# Fitting a nanobody to RHINO, swap by swap

This site on RHINO, a protein from the melanogaster subgroup of fruit flies, mixes greasy side chains with charged ones across helix, strand and loop. A binder has to cover the greasy patches while offering partners to the polar groups it takes away from water.

Target sequence: GSTKPFGVNRGLDLDKILHCYQMNDDLFMFVTWKGCSSIDAVHINDIKEAYPLQIIKYFESLRIIVPKGSGSGSGSGS

Starting nanobody: DVQLQASGGGSVQAGGSLRLSCVASQNISRFMMMGWYRQVPGSQRERVALIVDDIKSYAGSVEGRFTISRDNAKNSIYLQMNNLKPEDSAVYYCRALSSRDYWGQGTQVTVSS

Predicted starting complex, target first:
Amino acid sequence: GSTKPFGVNRGLDLDKILHCYQMNDDLFMFVTWKGCSSIDAVHINDIKEAYPLQIIKYFESLRIIVPKGSGSGSGSGS
Amino acid sequence: DVQLQASGGGSVQAGGSLRLSCVASQNISRFMMMGWYRQVPGSQRERVALIVDDIKSYAGSVEGRFTISRDNAKNSIYLQMNNLKPEDSAVYYCRALSSRDYWGQGTQVTVSS
Repeated sequence: GSTKPFGVNRGLDLDKILHCYQMNDDLFMFVTWKGCSSIDAVHINDIKEAYPLQIIKYFESLRIIVPKGSGSGSGSGS
Repeated sequence: DVQLQASGGGSVQAGGSLRLSCVASQNISRFMMMGWYRQVPGSQRERVALIVDDIKSYAGSVEGRFTISRDNAKNSIYLQMNNLKPEDSAVYYCRALSSRDYWGQGTQVTVSS
């Protein structure tokens, strides 16, 4: 097995959330850690207790593309 | 495809309450984020409340007065609006985000002084 930690097992503070991916009921977040160059895919359950404000800020930062009189427009929300 | 139907708007006196509902045509557990936004004519659509998993966030102007909630069994989110003020008058839109960004048609809220 691997001897190198990843995700929250690195014991490092969250740096940035780069993007996310929803697979059925599971939301994965692609993150960097302070002092580490690696990008990890972590489940939201791994970080929501420690970093709820950073998760919210990520979604707040996504650009809003308002549809022209009907449904969702062509813009991406993730 | 996903359709969002917002309802529950209406006219109310200042200090009153309203509850908005947004029903999705598909299972809402598949969305990364859902939320409520509002817009007055001539202004940009502004965030009111968001829910991500079980994390809730509110615009400062509504914190302590509005509550977002989710009922997965009914494929719905709600916005409980208490102590309404004239400045809360707007069209309220629900939003659901997955790989695509989905918006409901909106529901009008009008608060009289």

All structures and outcomes here are computed predictions rather than laboratory measurements. Numbering runs sequentially along each chain, not by an antibody scheme.

At the start, the binder's Met32, Met33, Val52 and Leu97, drawn from all three binding loops (CDRs), gather around target Phe59. CDR2 also meets the target's helical face, from Lys48 to Glu60. Each step makes swaps in the current lead, the best design so far, and is compared with it.

## Step 1: Ser29 to Ala, Tyr102 to Gly

Swapping binder Ser29 to Ala and Tyr102 to Gly lowers predicted affinity. Alanine lacks the hydroxyl for CDR1's hydrogen bond to target Asp25, while position 102 in CDR3 has no steady contact either way. The binder shifts, gaining some contacts but pulling its Met32 off target Cys20, Leu27 and Phe59. Neither swap is kept.

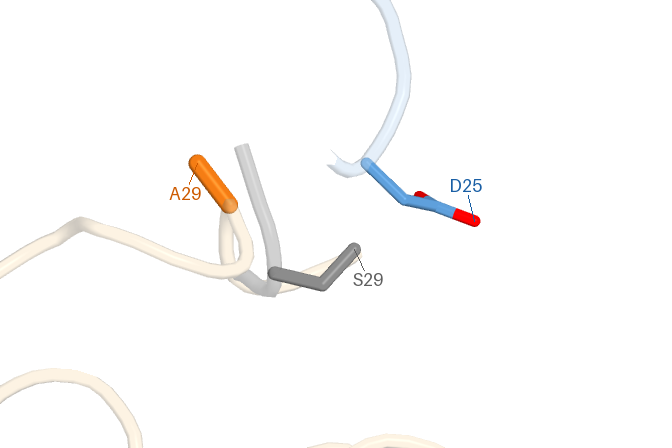
Ser29 to Ala beside target Asp25, with the old side chain gray, the new one orange and the target blue. Throughout, dashed lines are the polar contacts of just the one model drawn; the text goes by what most predictions agree on, which may be fewer bonds.

## Step 2: Asp54 to Glu, Leu97 to Ser

With Asp54 to Glu and Leu97 to Ser, predicted binding is weaker. In this variant, CDR2's position 54 loses its salt bridge to target Lys48, and the small, polar serine in CDR3 gives up leucine's contact with target Phe59. Either loss could matter, and the current lead stands.

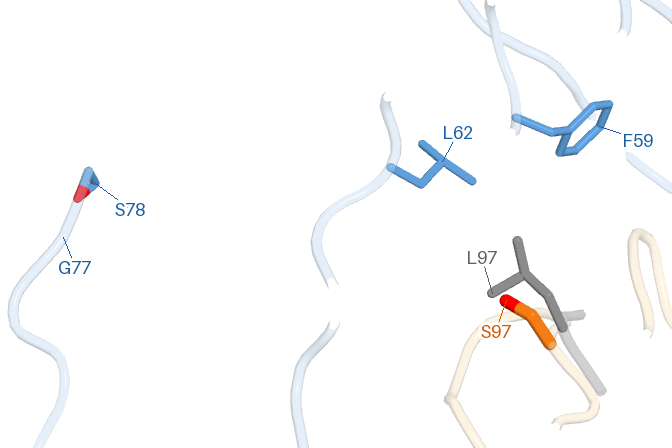
Leu97 to Ser near target Phe59 and Leu62.

## Step 3: Asp54 to Trp, Ser57 to Phe

Computed binding goes down sharply with Asp54 to Trp and Ser57 to Phe. In the current lead, Asp54 pairs with target Lys48, while Ser57 rests against target Ile56 and hydrogen-bonds to Glu60. Large aromatics seem poorly suited to those polar jobs, but the variant cannot be placed reliably, so its contacts are unknown. It is dropped.

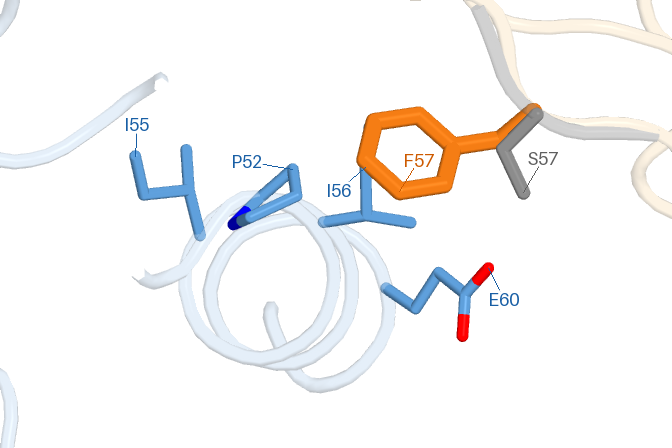
Ser57 to Phe, overlaid on the earlier pose, with target Pro52, Ile55, Ile56 and Glu60.

## Step 4: Phe31 to Asn, Asp54 to Gln

Phe31 to Asn plus Asp54 to Gln gives lower predicted affinity. Phe31 in CDR1 only grazes target Gln22, whereas asparagine hydrogen-bonds to the target's Asp25 backbone and touches Leu27 and Ile44. However, neutral Gln54 cannot keep the salt bridge, and the binder shifts, taking Met32 off target Cys20, Leu27 and Phe59. Those losses may outweigh the gains, and neither swap stays.

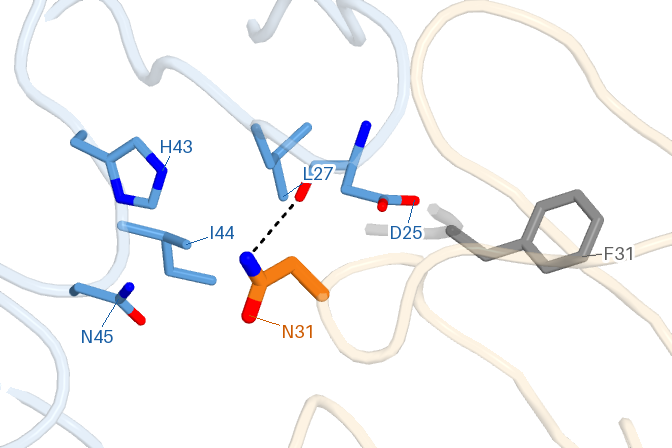
Phe31 to Asn near target Asp25, Leu27 and Ile44, with the old binder overlaid on the new pose.

## Step 5: Ser57 to Tyr, Asp101 to Gln

Predicted binding is much weaker after Ser57 to Tyr and Asp101 to Gln, so both are discarded. No dependable bound structure emerges. Asp101 in CDR3 only skims target Ile65 beforehand, which makes crowding by tyrosine near target Ile56 and Glu60 the likelier cause, though it is not isolated.

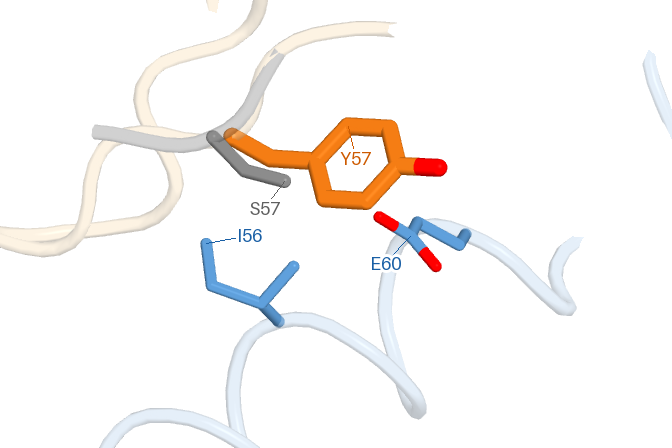
Ser57 to Tyr, overlaid on the earlier pose, with target Ile56 and Glu60.

## Step 6: Ile55 to Thr, Ser98 to Ala

Changing binder Ile55 to Thr and Ser98 to Ala sends computed binding far down, and leaves the placement uncertain. The binder's Ile55 normally nestles among target Lys48, Pro52, Ile55 and Ile56, while Ser98 in CDR3 has no lasting contact. Threonine is plausibly too small and polar for that patch. The current lead is unchanged.

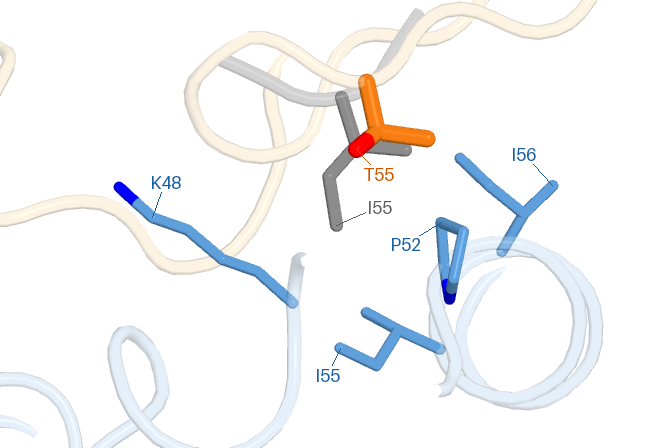
Binder Ile55 to Thr among target Lys48, Pro52, Ile55 and Ile56.

## Step 7: Ile55 to Gln, Ser57 to Ala

Binder Ile55 to Gln with Ser57 to Ala makes predicted affinity much lower. Glutamine brings a polar amide to the greasy helical patch, and alanine removes the hydroxyl that bonds to target Glu60. Either could hurt, but there is no trustworthy pose to check against. Both are set aside.

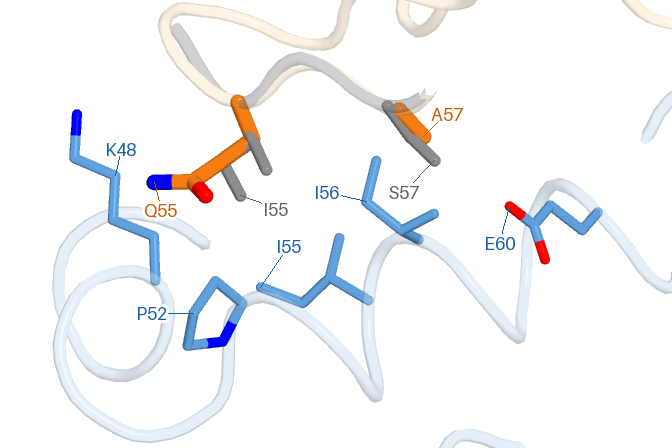
Binder Ile55 to Gln and Ser57 to Ala, overlaid on the earlier pose, near target Pro52, Ile56 and Glu60.

## Step 8: Val52 to Asp, Leu97 to Asp

After Val52 to Asp and Leu97 to Asp, predicted binding is far weaker. Both original residues lean on target Phe59, and Val52 also meets target Ile56. Burying carboxylates there would strip away their water with little in return, which may be why no convincing complex forms. Neither swap carries forward.

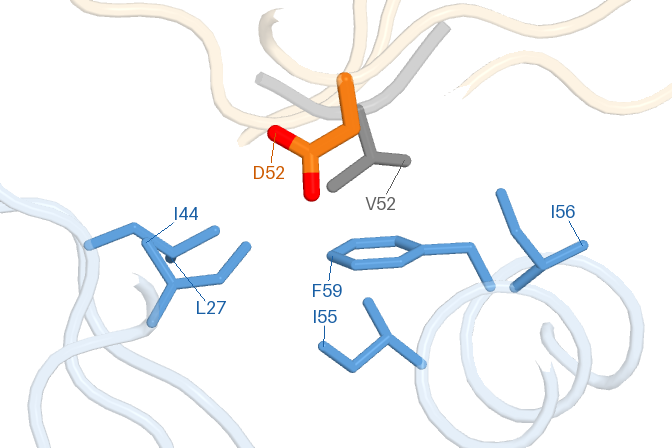
Val52 to Asp, overlaid on the earlier pose, with target Leu27, Ile44, Ile55, Ile56 and Phe59.

## Step 9: Ser57 to His, Leu97 to Phe

Ser57 to His and Leu97 to Phe bring computed binding down steeply. Phe97 reaches target Leu62 as well as Phe59, but His57, though still against target Ile56, loses the hydrogen bond to Glu60. The binder moves, separating its Ser29 from target Asp25 and its framework Tyr37 from target Ile64. The extra greasy contact apparently cannot compensate, and the pair is dropped.

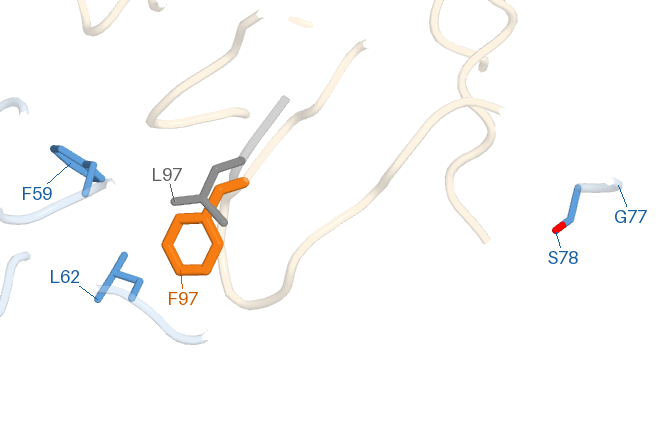
Leu97 to Phe beside target Phe59 and Leu62.

## Step 10: Arg30 to Ser, Ile55 to Leu

With binder Arg30 to Ser and Ile55 to Leu, predicted affinity is higher. Leucine lets go of target Lys48 but still covers target Pro52, Ile55 and Ile56, and position 30 remains at the fringe of the interface. Elsewhere, binder Met32 gains target Tyr21 and binder Leu50 gains target Phe59. Leucine's different branching may let its neighbors settle closer, though neither swap can be credited alone. This becomes the current lead.

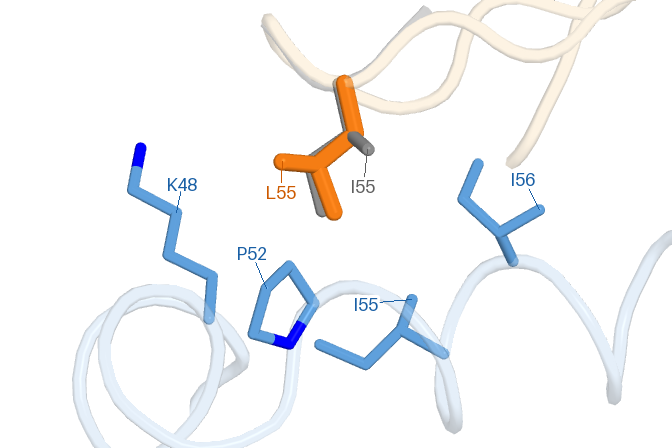
Binder Ile55 to Leu among target Lys48, Pro52, Ile55 and Ile56.

## Step 11: Phe31 to Leu, Asp54 to Glu

Computed binding goes up with Phe31 to Leu and Asp54 to Glu. The longer glutamate keeps the salt bridge to target Lys48 and now also lies against that residue, while position 31 still just brushes target Gln22. New hydrogen bonds join the binder's Ser29 backbone to target Gln22, and its Asp101 to the target's Ile65 backbone.

Both swaps join the current lead. Glu54 also appeared in step 2, which hints that Leu97 to Ser was the trouble there, although the surrounding sequence differs.

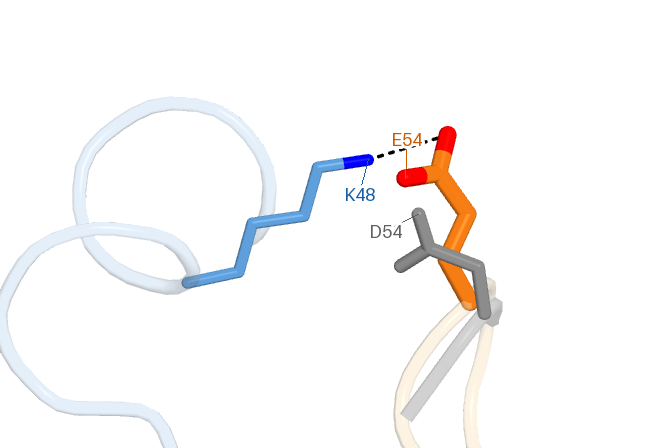
Asp54 to Glu beside target Lys48.

## Step 12: Ser30 to Arg, Ser57 to Asp

Ser30 to Arg together with Ser57 to Asp leaves predicted binding much weaker, and the binder's position unresolved. Arginine at 30 was compatible with the starting pose, so suspicion falls on Asp57, which would put a negative charge beside target Glu60. Neither is kept.

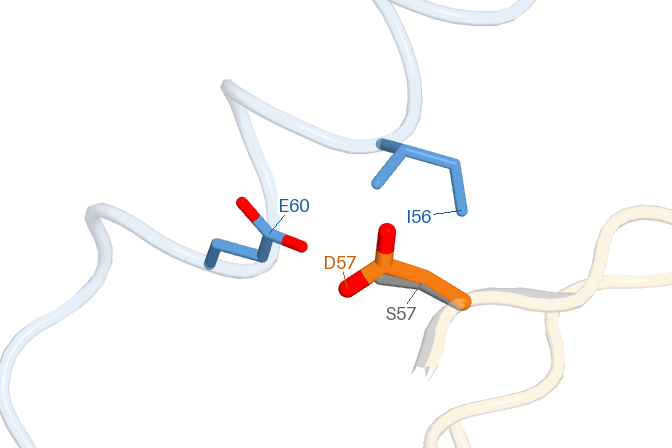
Ser57 to Asp, overlaid on the earlier pose, with target Ile56 and Glu60.

## Step 13: Val52 to Ile, Arg95 to Tyr

Predicted affinity is far lower with Val52 to Ile and Arg95 to Tyr. In the current lead, Val52 sits against target Phe59 and CDR3's Arg95 lightly touches target Arg63. The variant has no reliable placement, so contacts cannot explain the drop. The current lead holds.

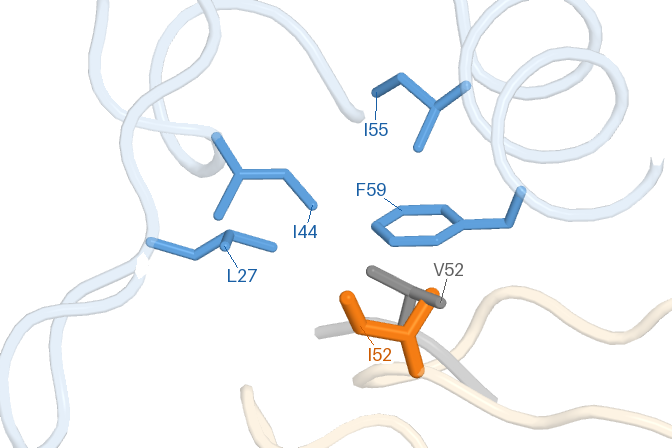
Val52 to Ile near target Leu27, Ile44, Ile55 and Phe59.

## Step 14: Met32 to Leu, Asp53 to Tyr

Swapping Met32 to Leu and Asp53 to Tyr greatly weakens predicted binding. The shorter, branched leucine keeps target Gln22 and Leu27 but misses Cys20, Tyr21 and Phe59. Tyr53 trades a salt bridge with target Lys48 for contact with Ile44. Binder Ser30 gains a backbone hydrogen bond, but Ser29 and Asp101 lose their hydrogen bonds. Lost reach and lost charge may both contribute, and the swaps are discarded.

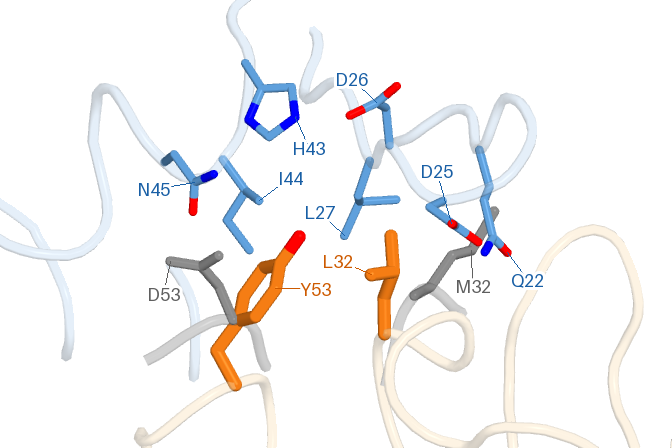
Met32 to Leu and Asp53 to Tyr near target Gln22, Leu27 and Ile44.

## Step 15: Ile28 to Leu, Val52 to Ile

Computed binding goes down a long way with Ile28 to Leu and Val52 to Ile. Position 28 in CDR1 has no steady contact in either form, and Ile52 still meets target Phe59. Yet the binder shifts: its Leu31 reaches target Ile44, its Ser29 loses the bonds to target Gln22 and Asp25, and its Met32 leaves target Cys20. The effect looks indirect, and neither swap stays.

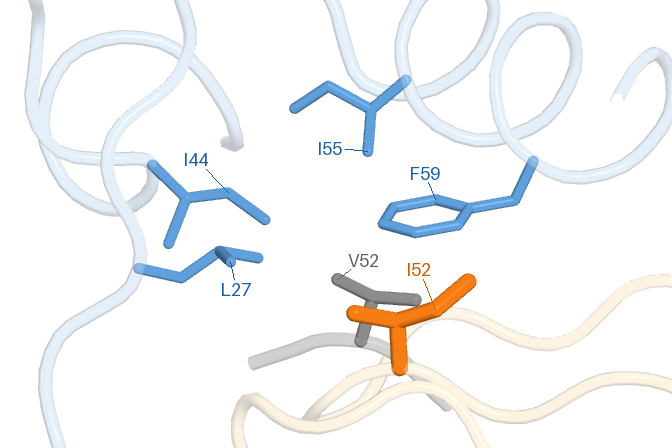
Val52 to Ile with target Leu27, Ile44, Ile55 and Phe59.

## Step 16: Met34 to Leu, Val52 to Ile

Met34 to Leu paired with Val52 to Ile lowers predicted affinity. Position 34 in CDR1 makes no lasting target contact before or after, and position 52 keeps target Phe59. The hydrogen bonds from binder Ser29 to target Gln22 and binder Asp101 to target Ile65 disappear, perhaps through small loop adjustments. The current lead remains.

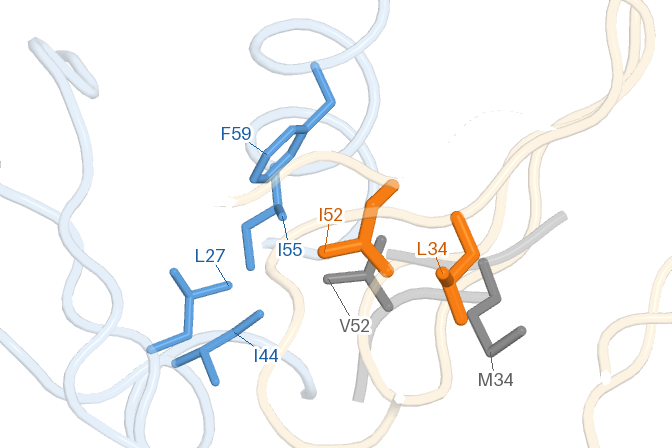
Val52 to Ile and Met34 to Leu, with target Leu27, Ile44, Ile55 and Phe59.

## Step 17: Val52 to Ile, Arg100 to Gly

Predicted binding is weaker with Val52 to Ile and Arg100 to Gly, so neither is adopted. Ile52 retains target Phe59, and CDR3's position 100 has no steady partner either way. Binder Arg95 gains a hydrogen bond to the target's Arg63 backbone, but the bonds lost in step 16 go again. Every Ile52 variant so far fares worse, suggesting the added bulk fits poorly, though it has not been tried alone.

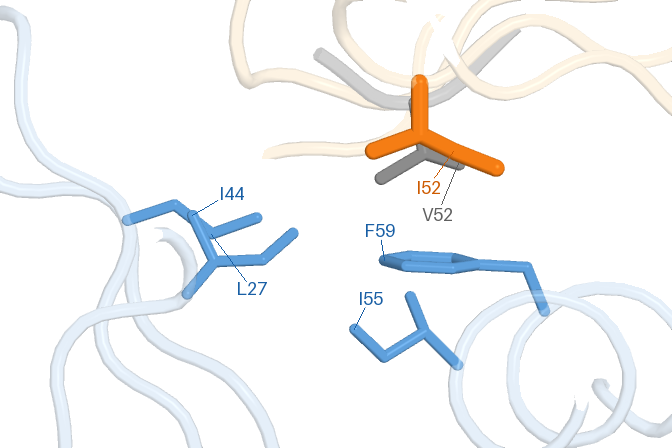
Val52 to Ile beside target Leu27, Ile44, Ile55 and Phe59.

## Step 18: Ser29 to Ile, Asp53 to Tyr

With Ser29 to Ile and Asp53 to Tyr, predicted affinity is much lower. Ile29 touches target Asp25 but makes none of serine's hydrogen bonds. Tyr53 meets the target's Ile44 and bonds to its Asp25 backbone, at the cost of the Lys48 salt bridge. Binder Met32 also loses target Tyr21 and Phe59, and binder Asp101 its bond to target Ile65. The new contacts seem a poor exchange, and both swaps are dropped.

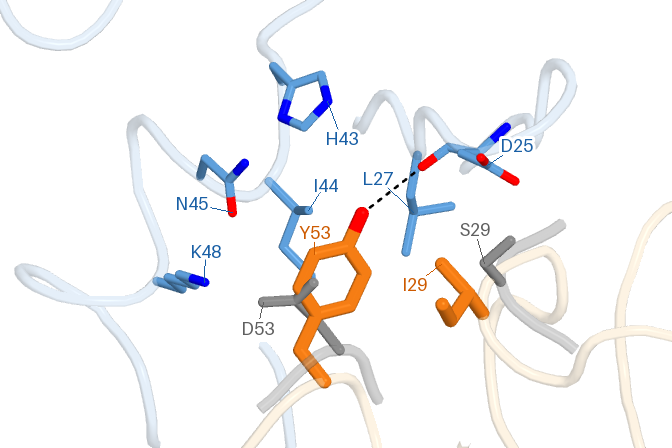
Asp53 to Tyr and Ser29 to Ile near target Asp25, Ile44 and Lys48.

## The final design: Arg30 to Ser, Phe31 to Leu, Asp54 to Glu, Ile55 to Leu

The best design overall comes from step 11 and includes the swaps of step 10. Its predicted binding is stronger than the starting nanobody's, and its interface is modelled with moderate confidence.

Final sequence: DVQLQASGGGSVQAGGSLRLSCVASQNISSLMMMGWYRQVPGSQRERVALIVDELKSYAGSVEGRFTISRDNAKNSIYLQMNNLKPEDSAVYYCRALSSRDYWGQGTQVTVSS

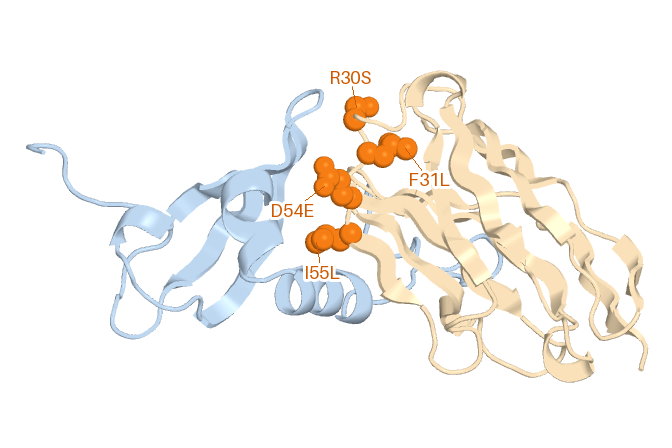
The whole final complex, with the target pale blue, the binder pale orange and side chains that differ from the start as orange spheres.

## What RHINO wants from a binder

Because the swaps came in pairs, lessons about single positions are inferences. The predictions favor a greasy center of moderately sized side chains: binder Met32, Met33, Leu50, Val52 and Leu97 around target Phe59, and Leu55 against target Pro52, Ile55 and Ile56. The framework's aromatic Tyr37 and Trp103 cover target Ile64.

Around that center, they favor matched polar partners. Acidic residues at binder positions 53 and 54 face target Lys48, the binder's small Ser57 and positive Arg47 engage target Glu60, and its Ser29 bonds to target Gln22 and Asp25.

The predictions argue against polar or charged residues at binder positions 52, 55 and 97, extra bulk at 52, trading away the long Met32 or the hydroxyl of Ser29, and removing the charge at 53 or 54. Ser57 looks especially worth keeping, since every variant that replaces it has far weaker predicted binding.